# Designing a minibinder for transcription elongation factor 1 homolog

The target is a eukaryotic transcription elongation factor 1 homolog.

Target sequence: MGKRKSSSKPPPKKARATLATTFTCLFCNHEKSVTVKVDKKAGVGTLNCNVCAQNFQCGANYLSAPIDIYSEWVDAAGK

Starting binder sequence: SKREIIRLIKYLERRAKEILEDEEAKVARRLLRRARRRVKQAPSDGEAIEILKRYARIILEAFEDAPNADEIREIFEEALRELD

Modelled complex:
């Protein structure tokens, strides 16, 4: 089965391209320093700041996006 | 008042559905529902306003690269001006 479509694949219009996966750290305020990962299979979302080393973990489901994990952190930090 | 703030949040949910693709709209509306829950728990109208502003900023930053980012920003800013 040939999948030789190295350049024939049209770019799909994807909502995912419009959603950020990095965010401003709530503690050090460095922009785009917090990276969020969502493991929907494990049901866990994690985030870490690459500047001040803050981290956070919470539950995630098949609907969770990185911003959902970040919003959990905002609520937990009382911000 | 909190009732006005909750009404504004529901308005933002409807506008997000109109402006965003279905998947993105679901995300934005989910966050706005979180904001609404936080507003109901807020001890004062001032804190309720700050909660809405915080969630609006979160959403606007997450959608910064969207093709319609300026339109979403205007809608959120217009709704916030109604609080004043």
């Amino acid at each position: 089965m040939g999948k030789r479509k190295s350049s024939s694949k049209p770019p799909p219009k994807k909502a995912r391209a419009t959603l950020a996966t990095t965010f401003t750290c709530l503690f050090c305020n460095h922009e785009k320093s917090v990276t969020v990962k969502v493991d929907k299979k494990a049901g866990v979302g994690t985030l870490n700041c690459n500047v001040c080393a803050q981290n956070f973990q919470c539950g995630a489901n098949y609907l969770s996006a990185p911003i959902d994990i970040y919003s959990e952190w905002v609520d937990a930090a009382g911000k | 008042s909190k009732r006005e703030i909750i009404r504004l949040i529901k308005y933002l949910e409807r506008r997000a559905k109109e402006i965003l693709e279905d998947e993105e709209a679901k995300v934005a509306r989910r966050l706005l529902r979180r904001a609404r829950r936080r507003v109901k728990q807020a001890p004062s109208d001032g804190e309720a306003i700050e909660i809405l502003k915080r969630y609006a900023r979160i959403i606007l930053e997450a959608f910064e690269d969207a093709p319609n980012a300026d339109e979403i920003r205007e809608i959120f800013e217009e709704a916030l001006r109604e609080l004043d």

Every gain, loss or tie described here is a computational estimate, as is every structure.

## Variant 1

Problem: The starting binder is the first template, the best design so far. Its helix 2 receives Glu24 to Phe and Arg34 to Tyr. Glu24 touches target Thr18 and Leu19, while Arg34 hydrogen-bonds to target Ser71 and forms salt bridges with Glu72 and Asp75. What happens?

Solution: The variant ranks worse and is dropped. No reliable binding arrangement emerges. Removing a positive charge beside acidic residues is a plausible cause, though either swap could be responsible.

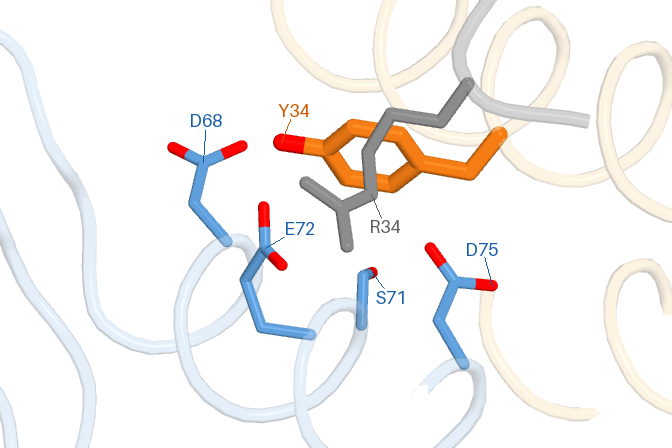
Arg34 to Tyr near target Asp68, Ser71, Glu72 and Asp75, with the old side chain gray, the new one orange and target residues blue. Throughout, dashed lines are the polar contacts of just the one model drawn; the text counts only contacts that most of the models share.

## Variant 2

Problem: Binder Ile58, in helix 3, rests against target Ile67, Tyr70 and Val74. How does Ile58 to Leu fare?

Solution: It ranks about the same, so the template stays. Leucine gains target Phe23 and Ser71 but loses Val74, apparently an even trade between similar hydrophobic shapes.

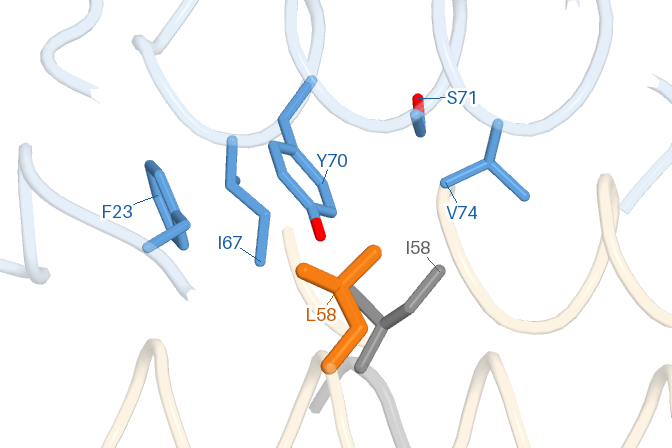
Ile58 to Leu among target Phe23, Ile67, Tyr70, Ser71 and Val74.

## Variant 3

Problem: Binder Arg54, in helix 3, lies against target Val74 and Lys79 and hydrogen-bonds to the latter's backbone. Loop residue Ala66 grazes target Thr18. What follows from Arg54 to Met and Ala66 to Leu?

Solution: The pair ranks better and becomes the template. Met54 keeps the packing, and Leu66 settles against target Thr18 and Leu19. Binder Arg38 now bonds to the Lys79 backbone, and Ile58 reaches target Ser71. Extra hydrophobic contact and less positive charge near Lys79 may both help.

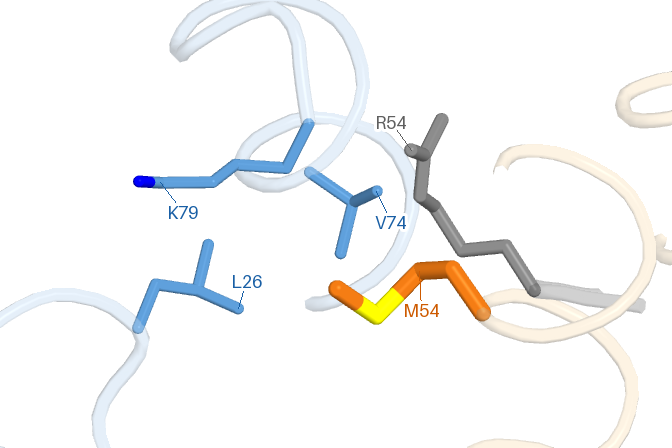
Arg54 to Met beside target Leu26, Val74 and Lys79.

## Variant 4

Problem: In helix 2, binder Arg30 hydrogen-bonds to the target's Leu63 backbone and pairs with its Asp68. What does Arg30 to Met do?

Solution: This swap ranks far worse and is discarded. The complex cannot be modelled with confidence. Methionine offers neither charge nor a side-chain hydrogen-bond donor, suggesting that these polar links anchor the binder.

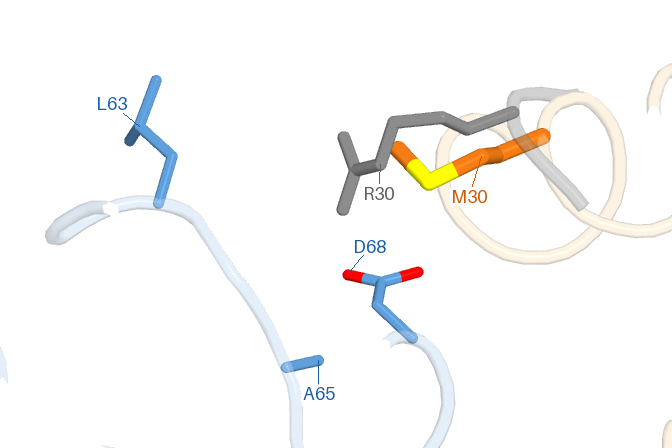
Arg30 to Met near target Leu63, Ala65 and Asp68.

## Variant 5

Problem: Helix 3 receives Glu61 to Leu and Ala62 to Trp. Binder Glu61 touches target Phe23 and hydrogen-bonds to Thr24. Ala62 contacts target Ile67 and shares a backbone hydrogen bond with Ala20. How do the swaps rank?

Solution: Far worse, and neither is kept. The binder's placement becomes uncertain. Leucine cannot make glutamate's hydrogen bonds, and tryptophan may crowd a spot where the backbones meet.

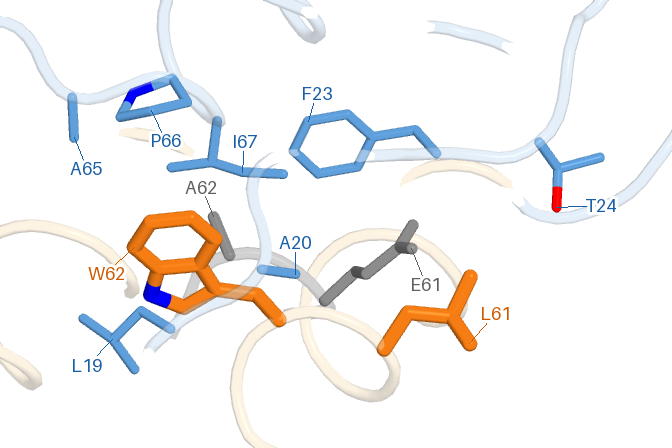
Glu61 to Leu and Ala62 to Trp near target Ala20, Phe23, Thr24 and Ile67.

## Variant 6

Problem: Binder Ile58 now contacts target Ile67, Tyr70, Ser71 and Val74. What is the effect of Ile58 to Met?

Solution: Methionine ranks better and joins the template. It touches the same residues, while binder Arg34 and Tyr55 lose some packing around target Ser71. The contacts do not explain the gain, though a flexible, unbranched chain may fit better than isoleucine or leucine.

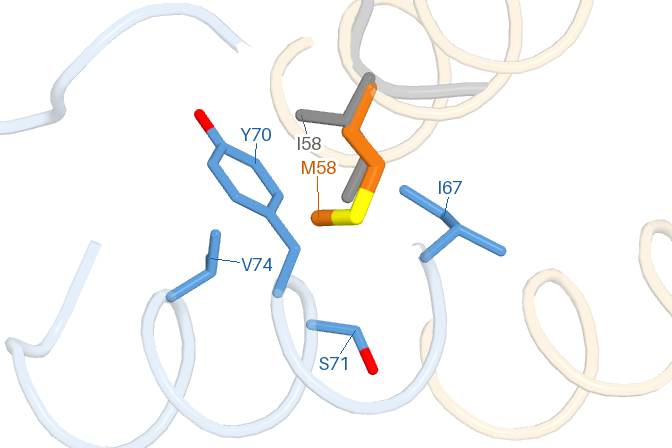
Ile58 to Met against target Ile67, Tyr70, Ser71 and Val74.

## Variant 7

Problem: Binder Arg34 engages target Ser71, Glu72 and Asp75, and Glu61 engages Phe23 and Thr24. How do Arg34 to Lys and Glu61 to Tyr compare with the template?

Solution: They rank far worse and are set aside. Lys34 preserves the polar contacts. Tyr61 touches target Ala20 and Phe23 and bonds to the Thr22 backbone, abandoning Thr24. That shift may be costly, but lysine could also be a poorer partner than arginine.

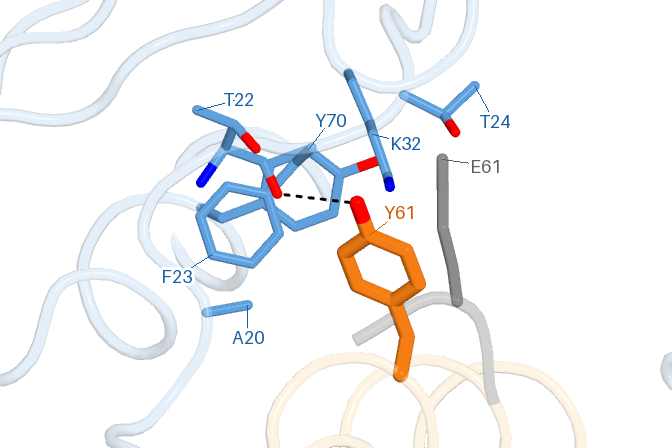
Glu61 to Tyr near target Ala20, Thr22, Phe23 and Thr24.

## Variant 8

Problem: Binder Arg30 links the target's Leu63 backbone and Asp68, while Phe63, in helix 3, leans on target Leu19. What comes of Arg30 to His with Phe63 to Trp?

Solution: The template holds, as this variant ranks worse. Trp63 still meets Leu19, and binder Met54 gains target Leu26. His30 only hydrogen-bonds to Asp68, so the lost salt bridge and backbone bond are the likelier cause.

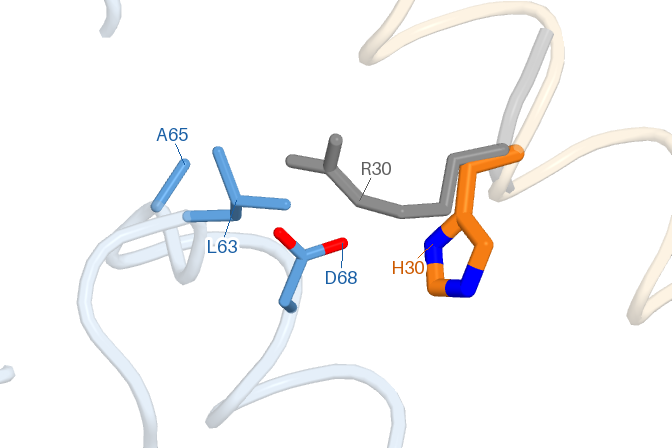
Arg30 to His beside target Leu63, Ala65 and Asp68.

## Variant 9

Problem: Binder Ala62 touches target Phe23 and Ile67 and bonds to the Ala20 backbone. Ala79, in helix 4, has no lasting target contact. Where do Ala62 to Gly and Ala79 to Val leave the design?

Solution: It ranks better, and both swaps carry forward. Gly62 retains only the backbone bond, and Val79 stays off the interface. Binder Met54 gains packing on target Leu26 and Lys79, and Tyr55 on Ser71. Glycine may let helix 3 settle more snugly, although valine could contribute through the binder's fold.

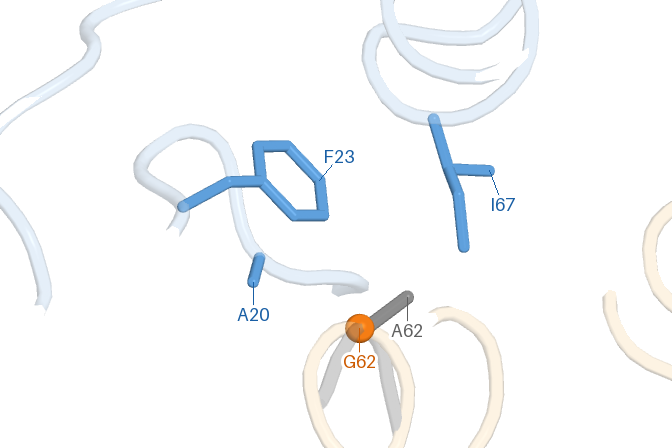
Ala62 to Gly near target Ala20, Phe23 and Ile67.

## Variant 10

Problem: Binder Arg30 holds the target's Leu63 backbone and Asp68, and Phe63 covers target Leu19 and Ile67. What happens with Arg30 to Lys and Phe63 to Leu?

Solution: The result ranks far worse and is rejected. Lys30 keeps the salt bridge without the backbone bond, and Leu63 only brushes Leu19. Binder Val27, Tyr55 and Leu66 also lose packing. Charge alone may not suffice at position 30, and leucine may be too small at 63.

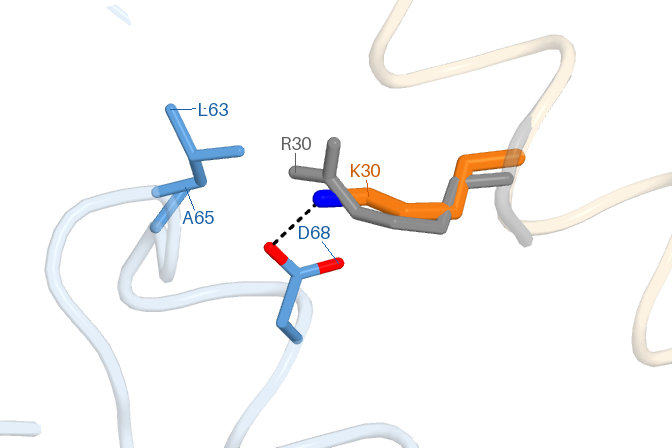
Arg30 to Lys beside target Leu63, Ala65 and Asp68.

## Variant 11

Problem: Binder Glu24 now pairs with target Arg16 and touches Leu19, while Phe63 contacts Leu19 and Ile67. What do Glu24 to Pro and Phe63 to Tyr change?

Solution: The ranking hardly moves, and the template is retained. Pro24 loses contact, Tyr63 keeps only Leu19, and binder Leu66 gains target Ala17. Glu24's salt bridge seems dispensable, and another aromatic ring appears acceptable at 63.

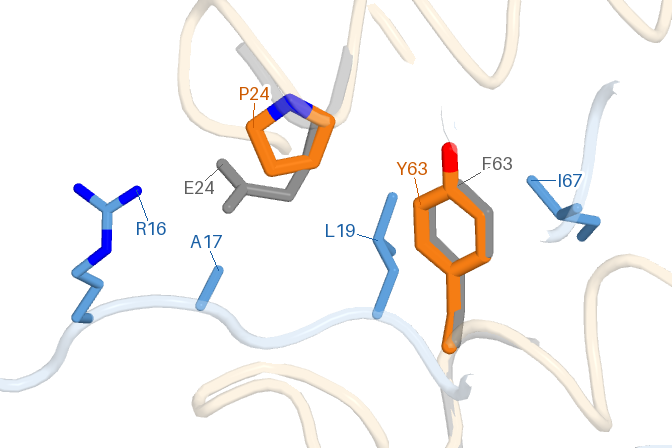
Glu24 to Pro and Phe63 to Tyr near target Arg16, Ala17, Leu19 and Ile67.

## Variant 12

Problem: Binder Ile5, in helix 1, makes no stable target contact. Tyr55, in helix 3, lies on target Ser71 and hydrogen-bonds to Asp75. How do Ile5 to Val and Tyr55 to Lys perform?

Solution: Together they rank worse and are not adopted. Lys55 bonds to Ser71 and forms a salt bridge with Asp75, but binder Arg34 loses its Ser71 bond, Met58 loses target Val74, and Val27 loses Ala65. The ring may support neighbouring contacts, though an indirect effect of Val5 remains possible.

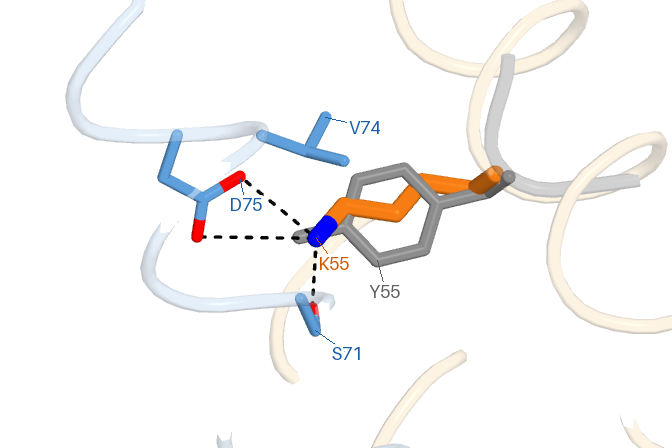
Tyr55 to Lys near target Ser71, Val74 and Asp75.

## Variant 13

Problem: Binder Glu24 contacts target Arg16 and Leu19, and loop residue Asp65 skims target Ala17 and Thr18. What results from Glu24 to Pro with Asp65 to Asn?

Solution: The variant ranks about level with the template, which stays. Pro24 again makes no lasting contact, and Asn65 remains marginal. Neither acidic charge appears important.

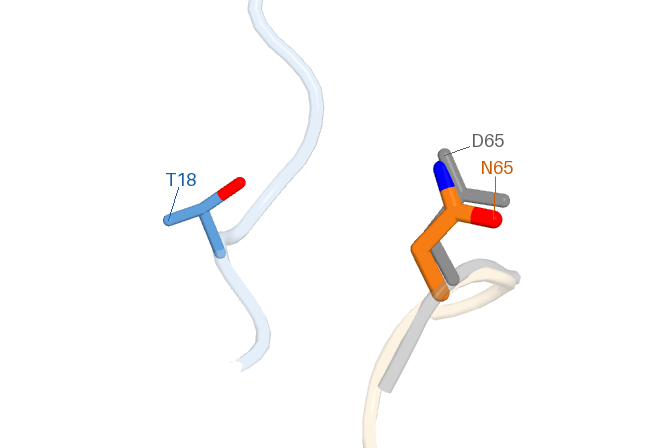
Asp65 to Asn near target Thr18.

## Variant 14

Problem: Binder Ala56 sits in helix 3 without persistent target contact. Does Ala56 to Gly matter?

Solution: The ranking is essentially unchanged, and alanine stays. Gly56 is also off the interface, and losing binder Val27's contact with target Ala65 seems to cost little.

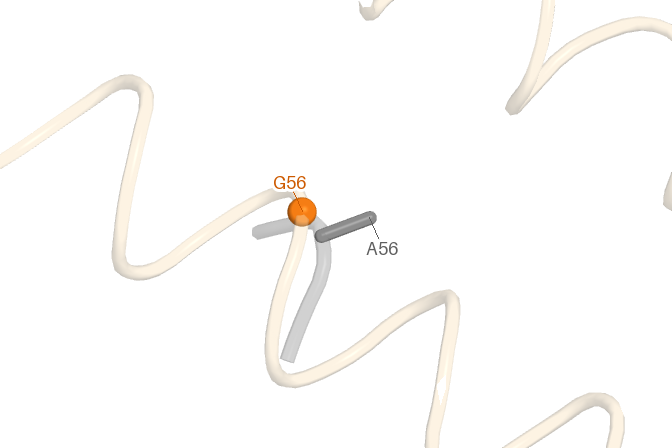
Ala56 to Gly, with no target residue close enough to draw.

## Variant 15

Problem: Helix 2 receives Glu23 to Met and Arg34 to His. Binder Glu23 has no regular target partner, whereas Arg34 engages target Ser71, Glu72 and Asp75. What is the outcome?

Solution: This pair ranks far worse and is abandoned. No dependable complex is predicted. Short, mostly neutral histidine probably cannot replace arginine's salt bridges, although Met23 is not tested separately.

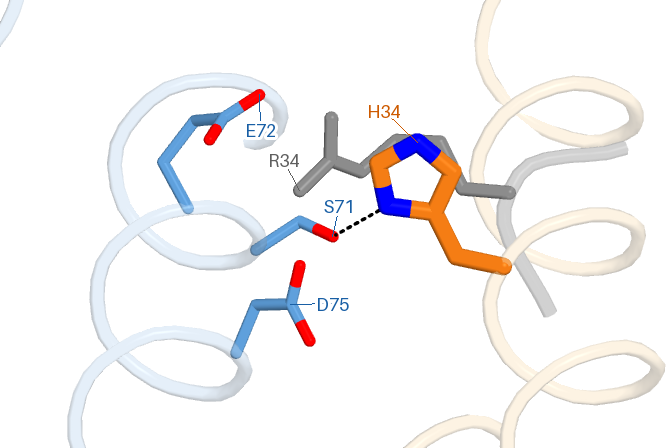
Arg34 to His near target Ser71, Glu72 and Asp75.

## Variant 16

Problem: Binder Glu24 contacts target Arg16 and Leu19, and Glu61 touches Phe23 and hydrogen-bonds to Thr24. How do Glu24 to Gln and Glu61 to Arg rank?

Solution: About the same, leaving the template in place. Gln24 merely grazes target Ala17. Arg61 keeps Phe23 and bonds to both the side chain and backbone of Thr22, despite approaching the like charge of Lys32. These bonds may compensate for losing Thr24 and some packing by binder Val27 and Phe63.

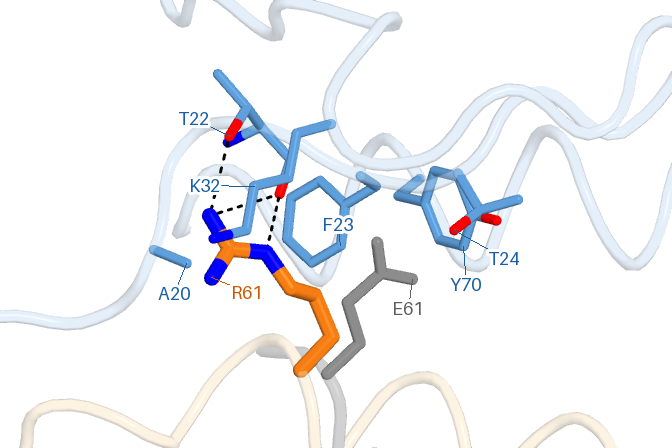
Glu61 to Arg near target Thr22, Phe23, Thr24 and Lys32.

## What the target wants from a binder

Variant 9 is the best overall and ranks far better than the start, with a confidently predicted interface. It carries Arg54 to Met, Ile58 to Met, Ala62 to Gly, Ala66 to Leu and Ala79 to Val.

Final binder sequence: SKREIIRLIKYLERRAKEILEDEEAKVARRLLRRARRRVKQAPSDGEAIEILKMYARMILEGFEDLPNADEIREIFEEVLRELD

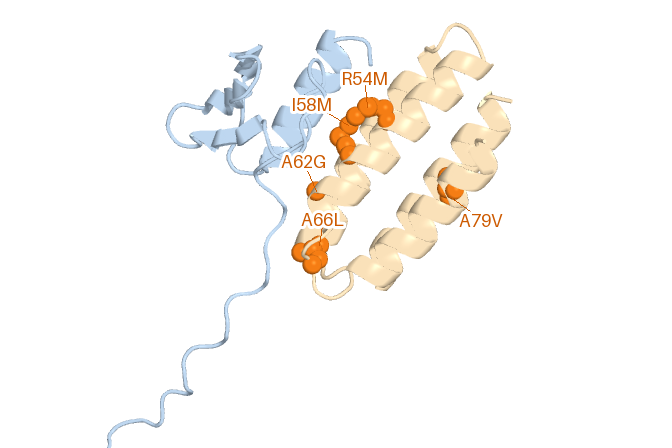
The final complex, with the target pale blue, the binder pale orange and side chains that differ from the start as orange spheres.

The predictions favor arginines in binder helix 2 facing the target's acidic helix: Arg30 for Asp68 and the Leu63 backbone, and Arg34 for Ser71, Glu72 and Asp75. Every variant replacing either ranks worse, even with lysine, though only Arg30 is tested alone. Arg38 and Tyr55 add contacts to Asp75.

Alongside these, they favor hydrophobic packing: Met58 on target Ile67, Tyr70 and Val74, Met54 on Leu26 and Val74, and Leu66 and an aromatic residue at 63 on Leu19. Binder position 62 appears to need a tiny residue where its backbone meets target Ala20, and position 61 a long polar one that can bond to Thr22 or Thr24. Positions 24, 56 and 65 seem more forgiving.

On this computed evidence, much of it from paired swaps, it is best to avoid replacing Arg30 or Arg34, trading the rings at 55 or 63 for lysine or leucine, or putting bulky hydrophobic residues at 61 and 62.